Q: The target is an iron-sulfur cluster assembly protein from Caulobacteraceae.

Target sequence: MVDRTAVLAALEAVIDPKSGKPLFEAGLVQGLVVAGDRAGFVIEVPAGETGLYAPVRDAAEAGLAGITGMGRVPGVLAGGGGSGRPT

Starting minibinder: SNISRRALEFLQSPEMLDVLLKAEGGLSADDYTLTSVTIDRDPDTGDYVLEFEFVDKKGNPKTITTWVKPKNLED

A model of the two together, with the target as the first chain:
């Protein structure tokens, strides 16, 4: 059984490079799914910035890998659904 | 080089689809049906690129693009 509190604490240590805030405070973590020995999370990524956030995802996955009972922890970058092409 | 059935099923779970739709601007899983998942590779990062295609109740398509590391999707 994976401890949800430990998962949240690990993710709190991960900093958004653009704002300098924890991912939670930056509003970029859109979900945390915890099921048995698995956890998955989604980081919302601005269009064209997957390269900037891939290391952030790596850091989050690394923090979670140390949790007792943790299996695979897919960190998912999600984006590209915006119809905001004003630029 | 084999995509894990278990990992792919987890990423398509109702809970994960709900999170993906919420990330797309607060969309509700009640209003969308998943119609396909296309898998490709991002040559710059080596990630798998999964494109989740949905349709709404009016038949309008919606696509959400995701990037997943190989270690999280392969056996």
């Amino acid at each position: 059984m994976v401890d949800r509190t430990a998962v949240l604490a690990a993710l709190e240590a991960v900093i958004d490079p653009k704002s300098g805030k924890p991912l939670f405070e930056a509003g970029l973590v859109q979900g945390l799914v915890v099921a048995g020995d698995r956890a998955g999370f989604v980081i919302e990524v601005p269009a064209g910035e997957t390269g900037l956030y891939a290391p952030v995802r790596d850091a989050a996955e690394a923090g979670l890998a140390g949790i007792t009972g943790m299996g695979r922890v897919p960190g998912v970058l999600a984006g590209g659904g915006g119809s905001g092409r004003p630029t | 080089s084999n995509i894990s059935r278990r990992a792919l099923e987890f990423l398509q779970s109702p809970e994960m689809l709900d999170v993906l739709l919420k990330a797309e601007g607060g969309l509700s899983a009640d209003d969308y049906t998943l119609t396909s998942v296309t898998i490709d590779r991002d040559p710059d990062t080596g990630d798998y690129v999964l494109e989740f295609e949905f349709v709404d109740k009016k038949g309008n398509p919606k696509t959400i693009t995701t990037w997943v590391k190989p270690k999280n999707l392969e056996d």

A: All structures here are computed rather than measured, so every effect on binding is a prediction.

Q: How does the binder mutation L73W compare with the starting design?

A: It probably binds less well. Leu73, in a loop, has no steady target contact, whereas tryptophan rests against the target's Pro74 and Val76. The binder's Lys71 gains a backbone hydrogen bond to target Arg72, but its Lys69 loses a salt bridge to Glu61, which may outweigh the additions. The starting sequence remains the working design.

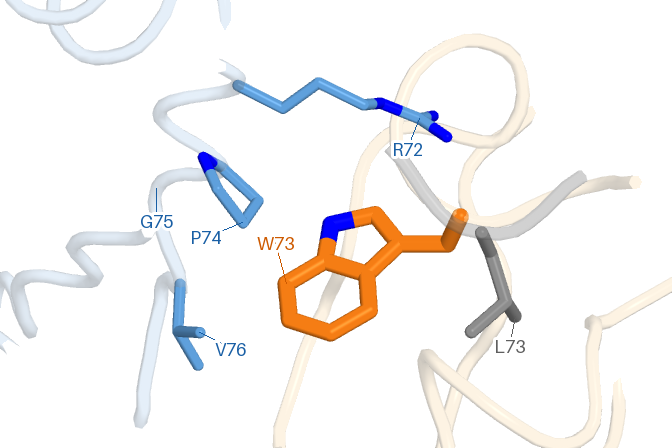
L73W near target Pro74 and Val76, with the old side chain gray, the new one orange and target residues blue. Each close-up shows one of several predicted models, with close polar atoms joined by dashes; the text goes by what most predictions agree on, which may be fewer bonds.

Q: Up, down or flat: what does E24R do to binding?

A: Flat, in the prediction. Glu24, in the second helix, lies against the target's Gly81, and arginine instead hydrogen-bonds to the Gly80 backbone. This glycine-rich stretch seems to accept either charge. Glu24 stays.

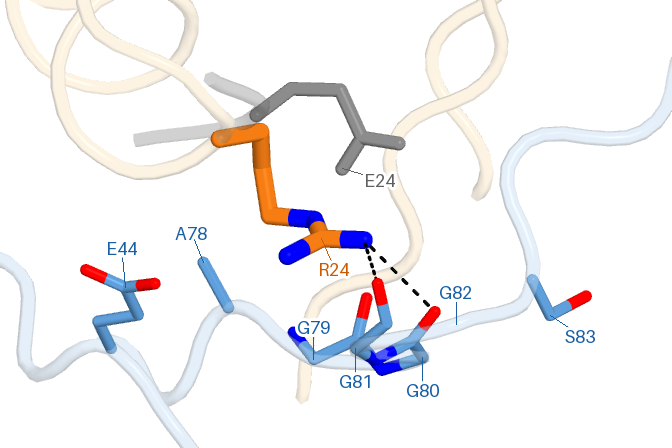
E24R with target Glu44, Gly80 and Gly81.

Q: Would the K71I variant lose grip on the target?

A: No, its modelled grip is about the same. Lys71, in a loop, only grazes the target's Glu61, and isoleucine only grazes Arg72. The mutation is not kept.

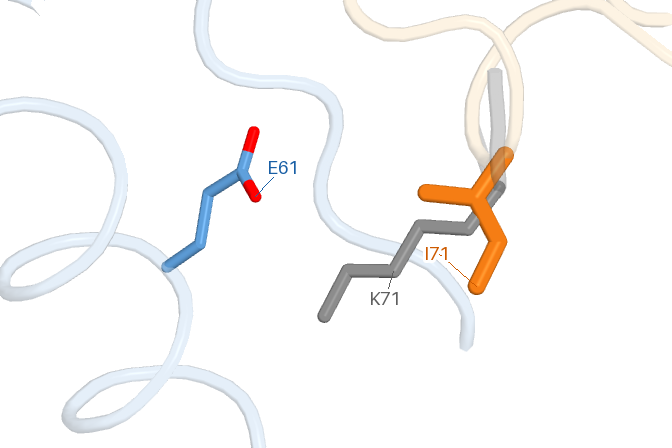
K71I with target Glu61.

Q: Does K71A disrupt association?

A: No, it is predicted to promote it. Alanine also just brushes the target's Arg72, so its own contacts don't explain the gain. Elsewhere, binder Arg6 forms a salt bridge with Asp37, while binder Phe10, Glu15 and Val19 lose packing on Pro74, Val33 and Gly31, respectively. K71A enters the working design.

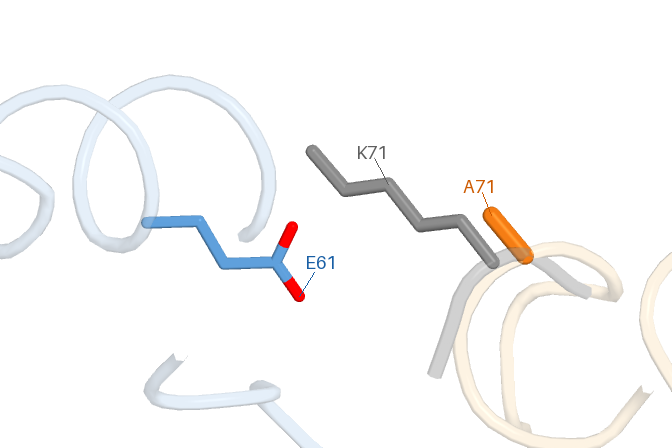
K71A with target Glu61.

Q: T65R would impair recognition of the target. True?

A: Not true; predicted recognition holds steady. Thr65, in the third strand, forms a backbone-to-backbone hydrogen bond with the target's Gly79, and arginine preserves it. Such a bond does not directly use the side chain, which may explain the tolerance. Thr65 stays.

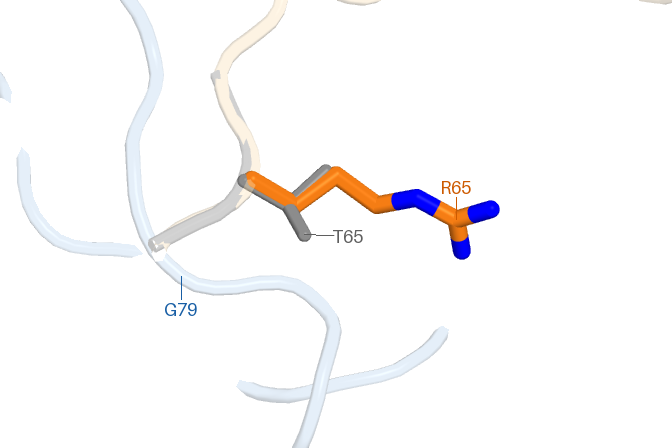
T65R with target Gly79.

Q: Gain, loss or no change from K69R?

A: No real change is expected. Lys69, in the loop after that strand, leans on the target's Arg57 and forms salt bridges with Asp58 and Glu61. Arginine keeps the bridges and packs against Asp58, but brings its charge near Arg57. Either cation appears to suit this acidic patch, and Lys69 stays.

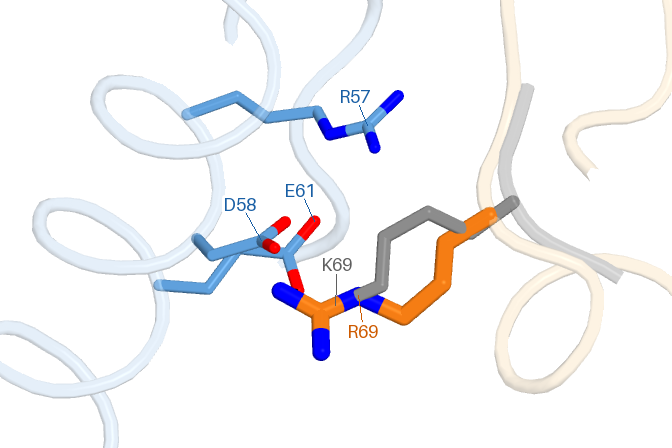
K69R with target Arg57, Asp58 and Glu61.

Q: How does L20F compare with the working design?

A: It probably matches it. Leu20, in the second helix, touches the target's Val42. Phenylalanine reaches Val76 too, and binder Glu15 regains contact with Val33, but the extra packing brings no clear benefit. Leu20 stays.

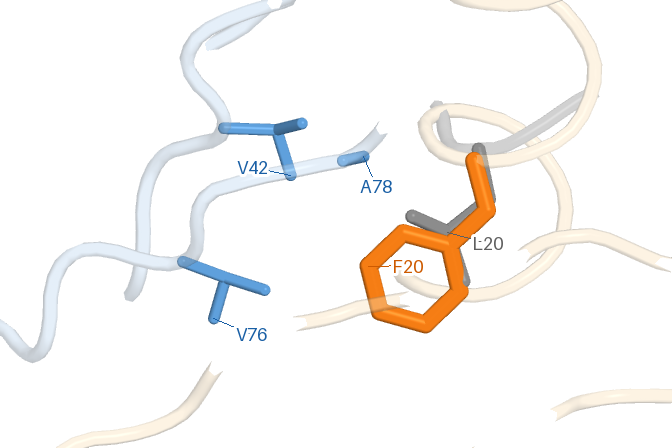
L20F with target Val42, Val76 and Ala78.

Q: Does A23E send binding up, down or neither?

A: Up, as modelled. Ala23, in the same helix, touches only the target's Gln30. Glutamate packs against Gln30, Val42 and Glu44 and hydrogen-bonds to the backbones of Gln30 and Glu44. That reach seems to outweigh both the like charge of Glu44 and binder Val19 losing contact with Gln30. A23E joins K71A in the working design.

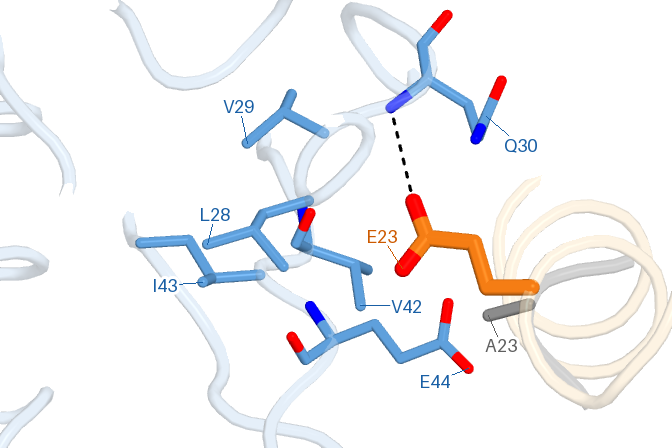
A23E with target Gln30, Val42 and Glu44.

Q: Would R6Y loosen the binder's grip?

A: No, the predicted grip holds about level. Arg6, in the first helix, forms a salt bridge with the target's Asp37 and lies against Arg38 despite their shared charge. Tyrosine hydrogen-bonds to Asp37 and still packs on Arg38, so a neutral donor can apparently substitute. Arg6 stays.

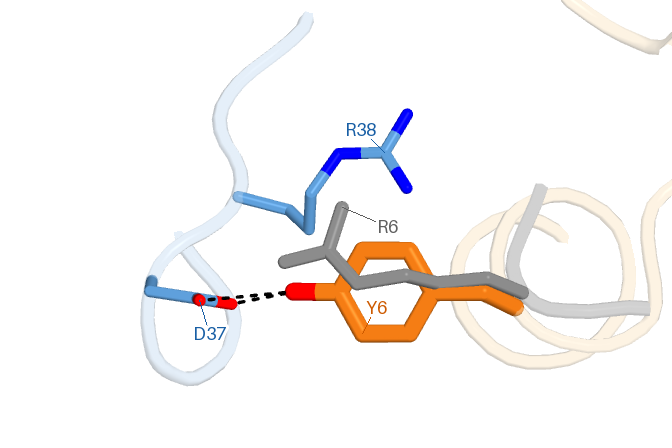
R6Y with target Asp37 and Arg38.

Q: Is association disrupted by E15R?

A: Yes, severely, according to the prediction. Glu15, in the second helix, rests on the target's Val34 and Ala35. With arginine, the binder has no reliably modelled placement, so there are no new contacts to explain the loss. Glu15 stays.

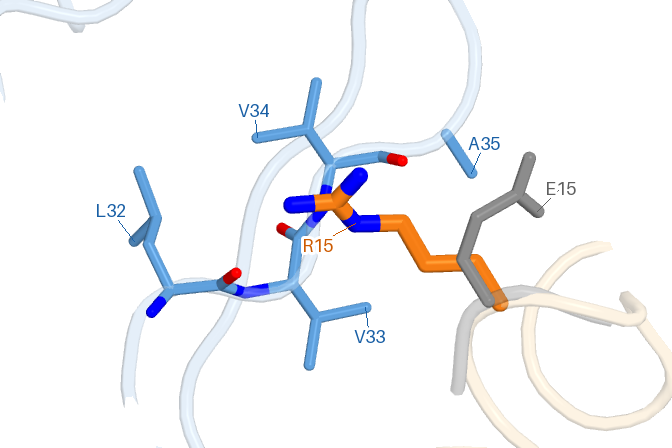
E15R, overlaid on the earlier design's pose, with target Val33, Val34 and Ala35.

Q: Is it true that L20Y would impair recognition?

A: No, computed recognition is roughly unchanged. Tyrosine contacts the target's Val42 as leucine does, although binder Phe10, Glu15 and Glu23 lose packing on Val33, Val34 and Gln30, respectively. Position 20 seems to tolerate aromatic rings without profiting from them. Leu20 stays.

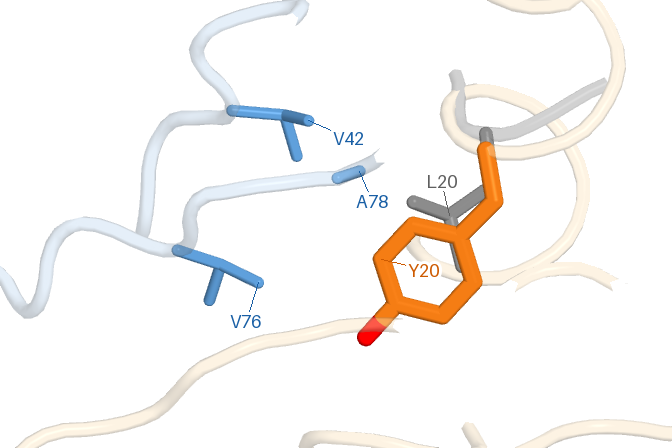
L20Y with target Val42, Val76 and Ala78.

Q: Is E23S a gain, a loss or neither?

A: A predicted loss. Serine touches only the target's Gln30, giving up glutamate's hydrogen bonds and its packing on Val42 and Glu44. Binder Glu15 also slips off Val34. Like alanine, serine is probably too short for this site, so Glu23 stays.

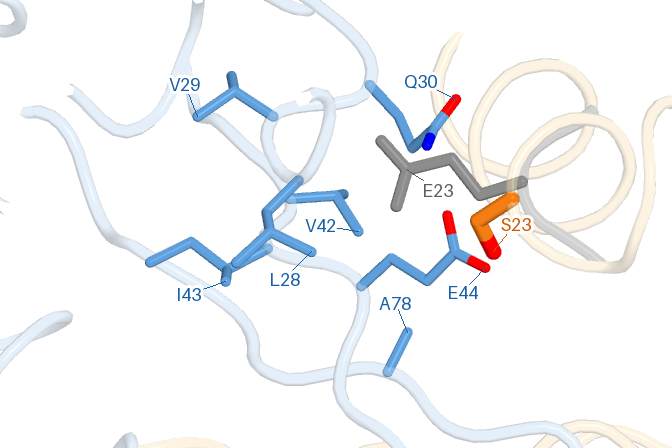
E23S with target Gln30, Val42 and Glu44.

Q: How does T66V fare against the working design?

A: It probably outperforms it. Thr66, in the third strand, contacts the target's Val76 and Ala78, while valine contacts only Val76. Binder Met16 gains packing on Val42, and binder Glu23 loses its hydrogen bond to Gln30. Swapping a hydroxyl for a methyl preserves the branched shape and plausibly suits the nonpolar surface better. T66V is carried forward with K71A and A23E.

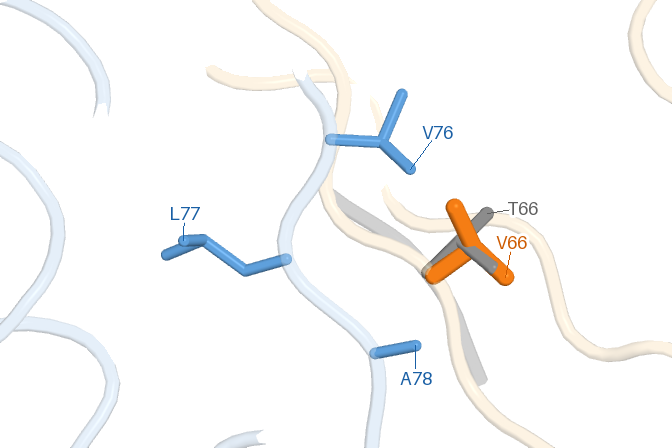
T66V with target Val76, Leu77 and Ala78.

Q: Up, down or flat for V19N?

A: Predicted binding goes sharply down. Val19, in the second helix, sits against the target's Val33 and Val42. Asparagine keeps those contacts and hydrogen-bonds to the Gly31 backbone, while binder Phe10 loses Val33. The new bond likely cannot repay the cost of placing a polar amide against these valines. Val19 stays.

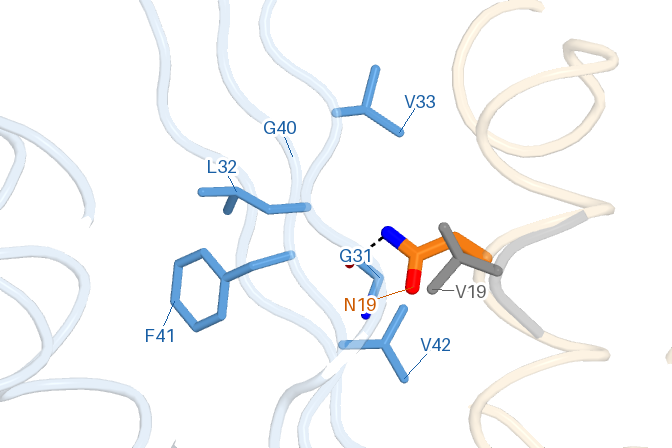
V19N with target Gly31, Val33 and Val42.

Q: Would the binder lose grip with W67H?

A: Yes, its grip is expected to loosen. Trp67, in the third strand, covers the target's Thr50, Leu77 and Ala78. Histidine retains the backbone hydrogen bonds to Arg57 and Leu77 but packs only on Thr50, suggesting that the larger, more hydrophobic ring matters. Trp67 stays.

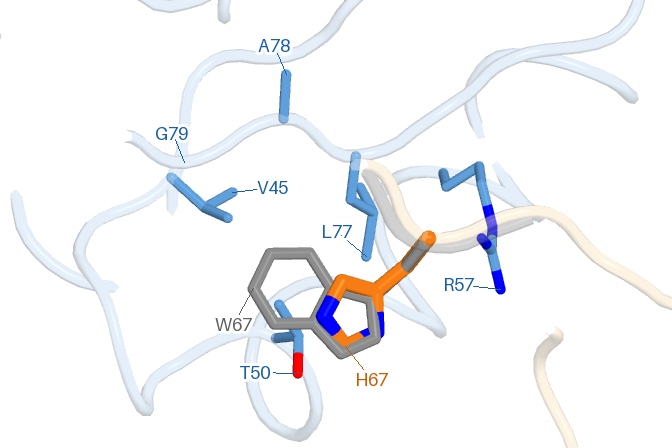
W67H with target Thr50, Arg57, Leu77 and Ala78.

Q: Does N72Q disrupt association?

A: Yes, the model shows a large disruption. The binder's Asn72, in a loop, hydrogen-bonds to the target's Glu61 and Arg72 and touches Pro74. Glutamine still engages these and adds Val73, but the pose shifts. Binder Phe10 and Leu11 move onto Pro74, Phe10 leaves Ala35, and binder Glu15 trades Val34 and Ala35 for Val33. The longer side chain may fit only by displacing the binder. Asn72 stays.

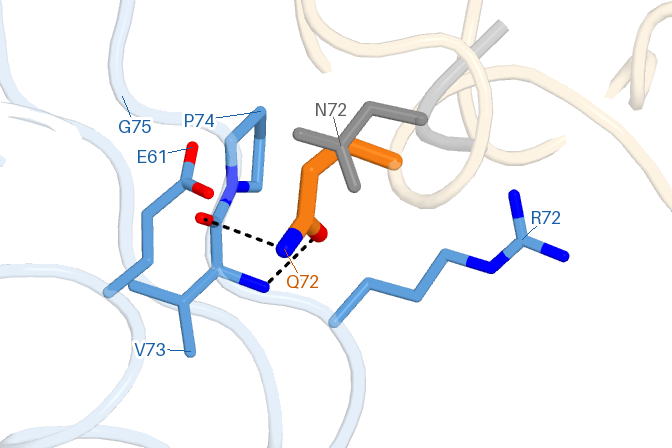
N72Q with target Glu61, Arg72, Val73 and Pro74.

Q: R6E would impair recognition. True?

A: True, predicted recognition suffers greatly. Glutamate keeps a backbone hydrogen bond to the target's Arg38 but loses the packing there and the Asp37 salt bridge. Binder Phe10 moves from Ala35 to Pro74, Glu15 from Val34 and Ala35 to Val33, and Met16 gains Gly40. Arginine and tyrosine can both donate a hydrogen bond to Asp37, whereas glutamate probably repels it. Arg6 stays.

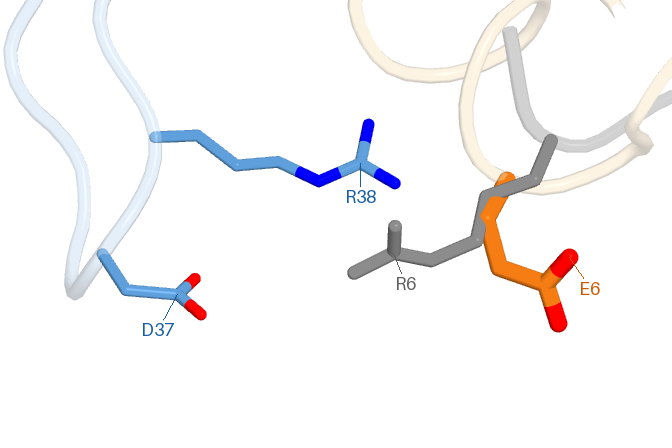
R6E with target Asp37 and Arg38.

Q: Gain, loss or no change from E23Y?

A: A large predicted loss. Tyrosine keeps glutamate's packing on the target's Gln30, Val42 and Glu44, removes the like-charge pairing, adds Val29 and hydrogen-bonds to the Gln30 backbone. These contacts don't explain the result, though a rigid, bulky ring may fit poorly here. Glu23 stays.

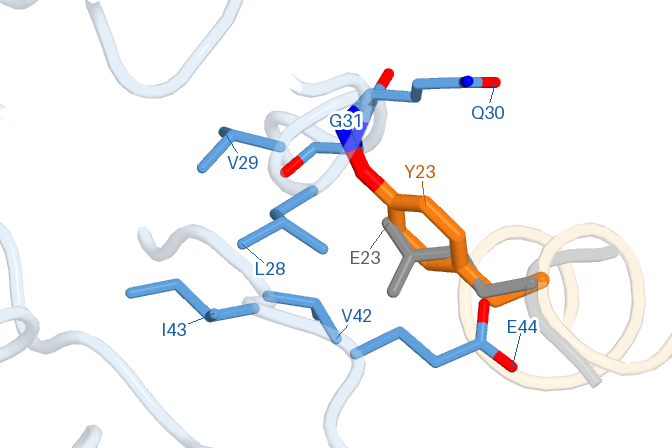
E23Y with target Val29, Gln30, Val42 and Glu44.

Q: Which design is best overall?

A: The A23E/T66V/K71A variant, which has a confidently modelled interface and is predicted to bind far better than the start.

Final sequence: SNISRRALEFLQSPEMLDVLLKEEGGLSADDYTLTSVTIDRDPDTGDYVLEFEFVDKKGNPKTITVWVKPANLED

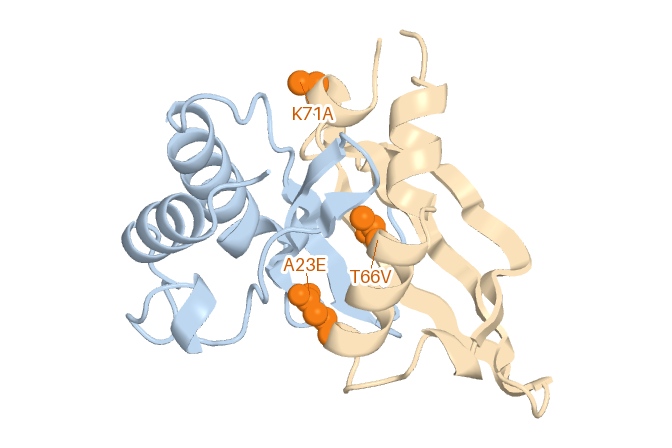
The final complex, with the target pale blue, the binder pale orange and side chains that differ from the start as orange spheres.

Q: What does this target want from a binder?

A: The predictions favor nonpolar side chains on its hydrophobic strands. Binder Phe10, Met16, Val19 and Leu20 cover the patch around target Val33 and Val42. The binder's third strand pairs with the target backbone, placing Val66 and Val68 against Val76 and the large ring of Trp67 over Thr50, Leu77 and Ala78.

Around that core, they favor a hydrogen-bond donor at binder position 6 for target Asp37, a cation at 69 for Asp58 and Glu61, and a compact asparagine at 72. Glutamate does best among the residues tried at 15 and 23, as does alanine at 71. Positions 20, 24 and 65 tolerate the substitutions tried.

They disfavor an acid at 6, arginine at 15, a polar amide at 19, a short side chain or tyrosine at 23, a smaller ring at 67, glutamine at 72 and tryptophan at 73. Added contacts alone are a poor guide, since several variants gain them and still lose predicted affinity.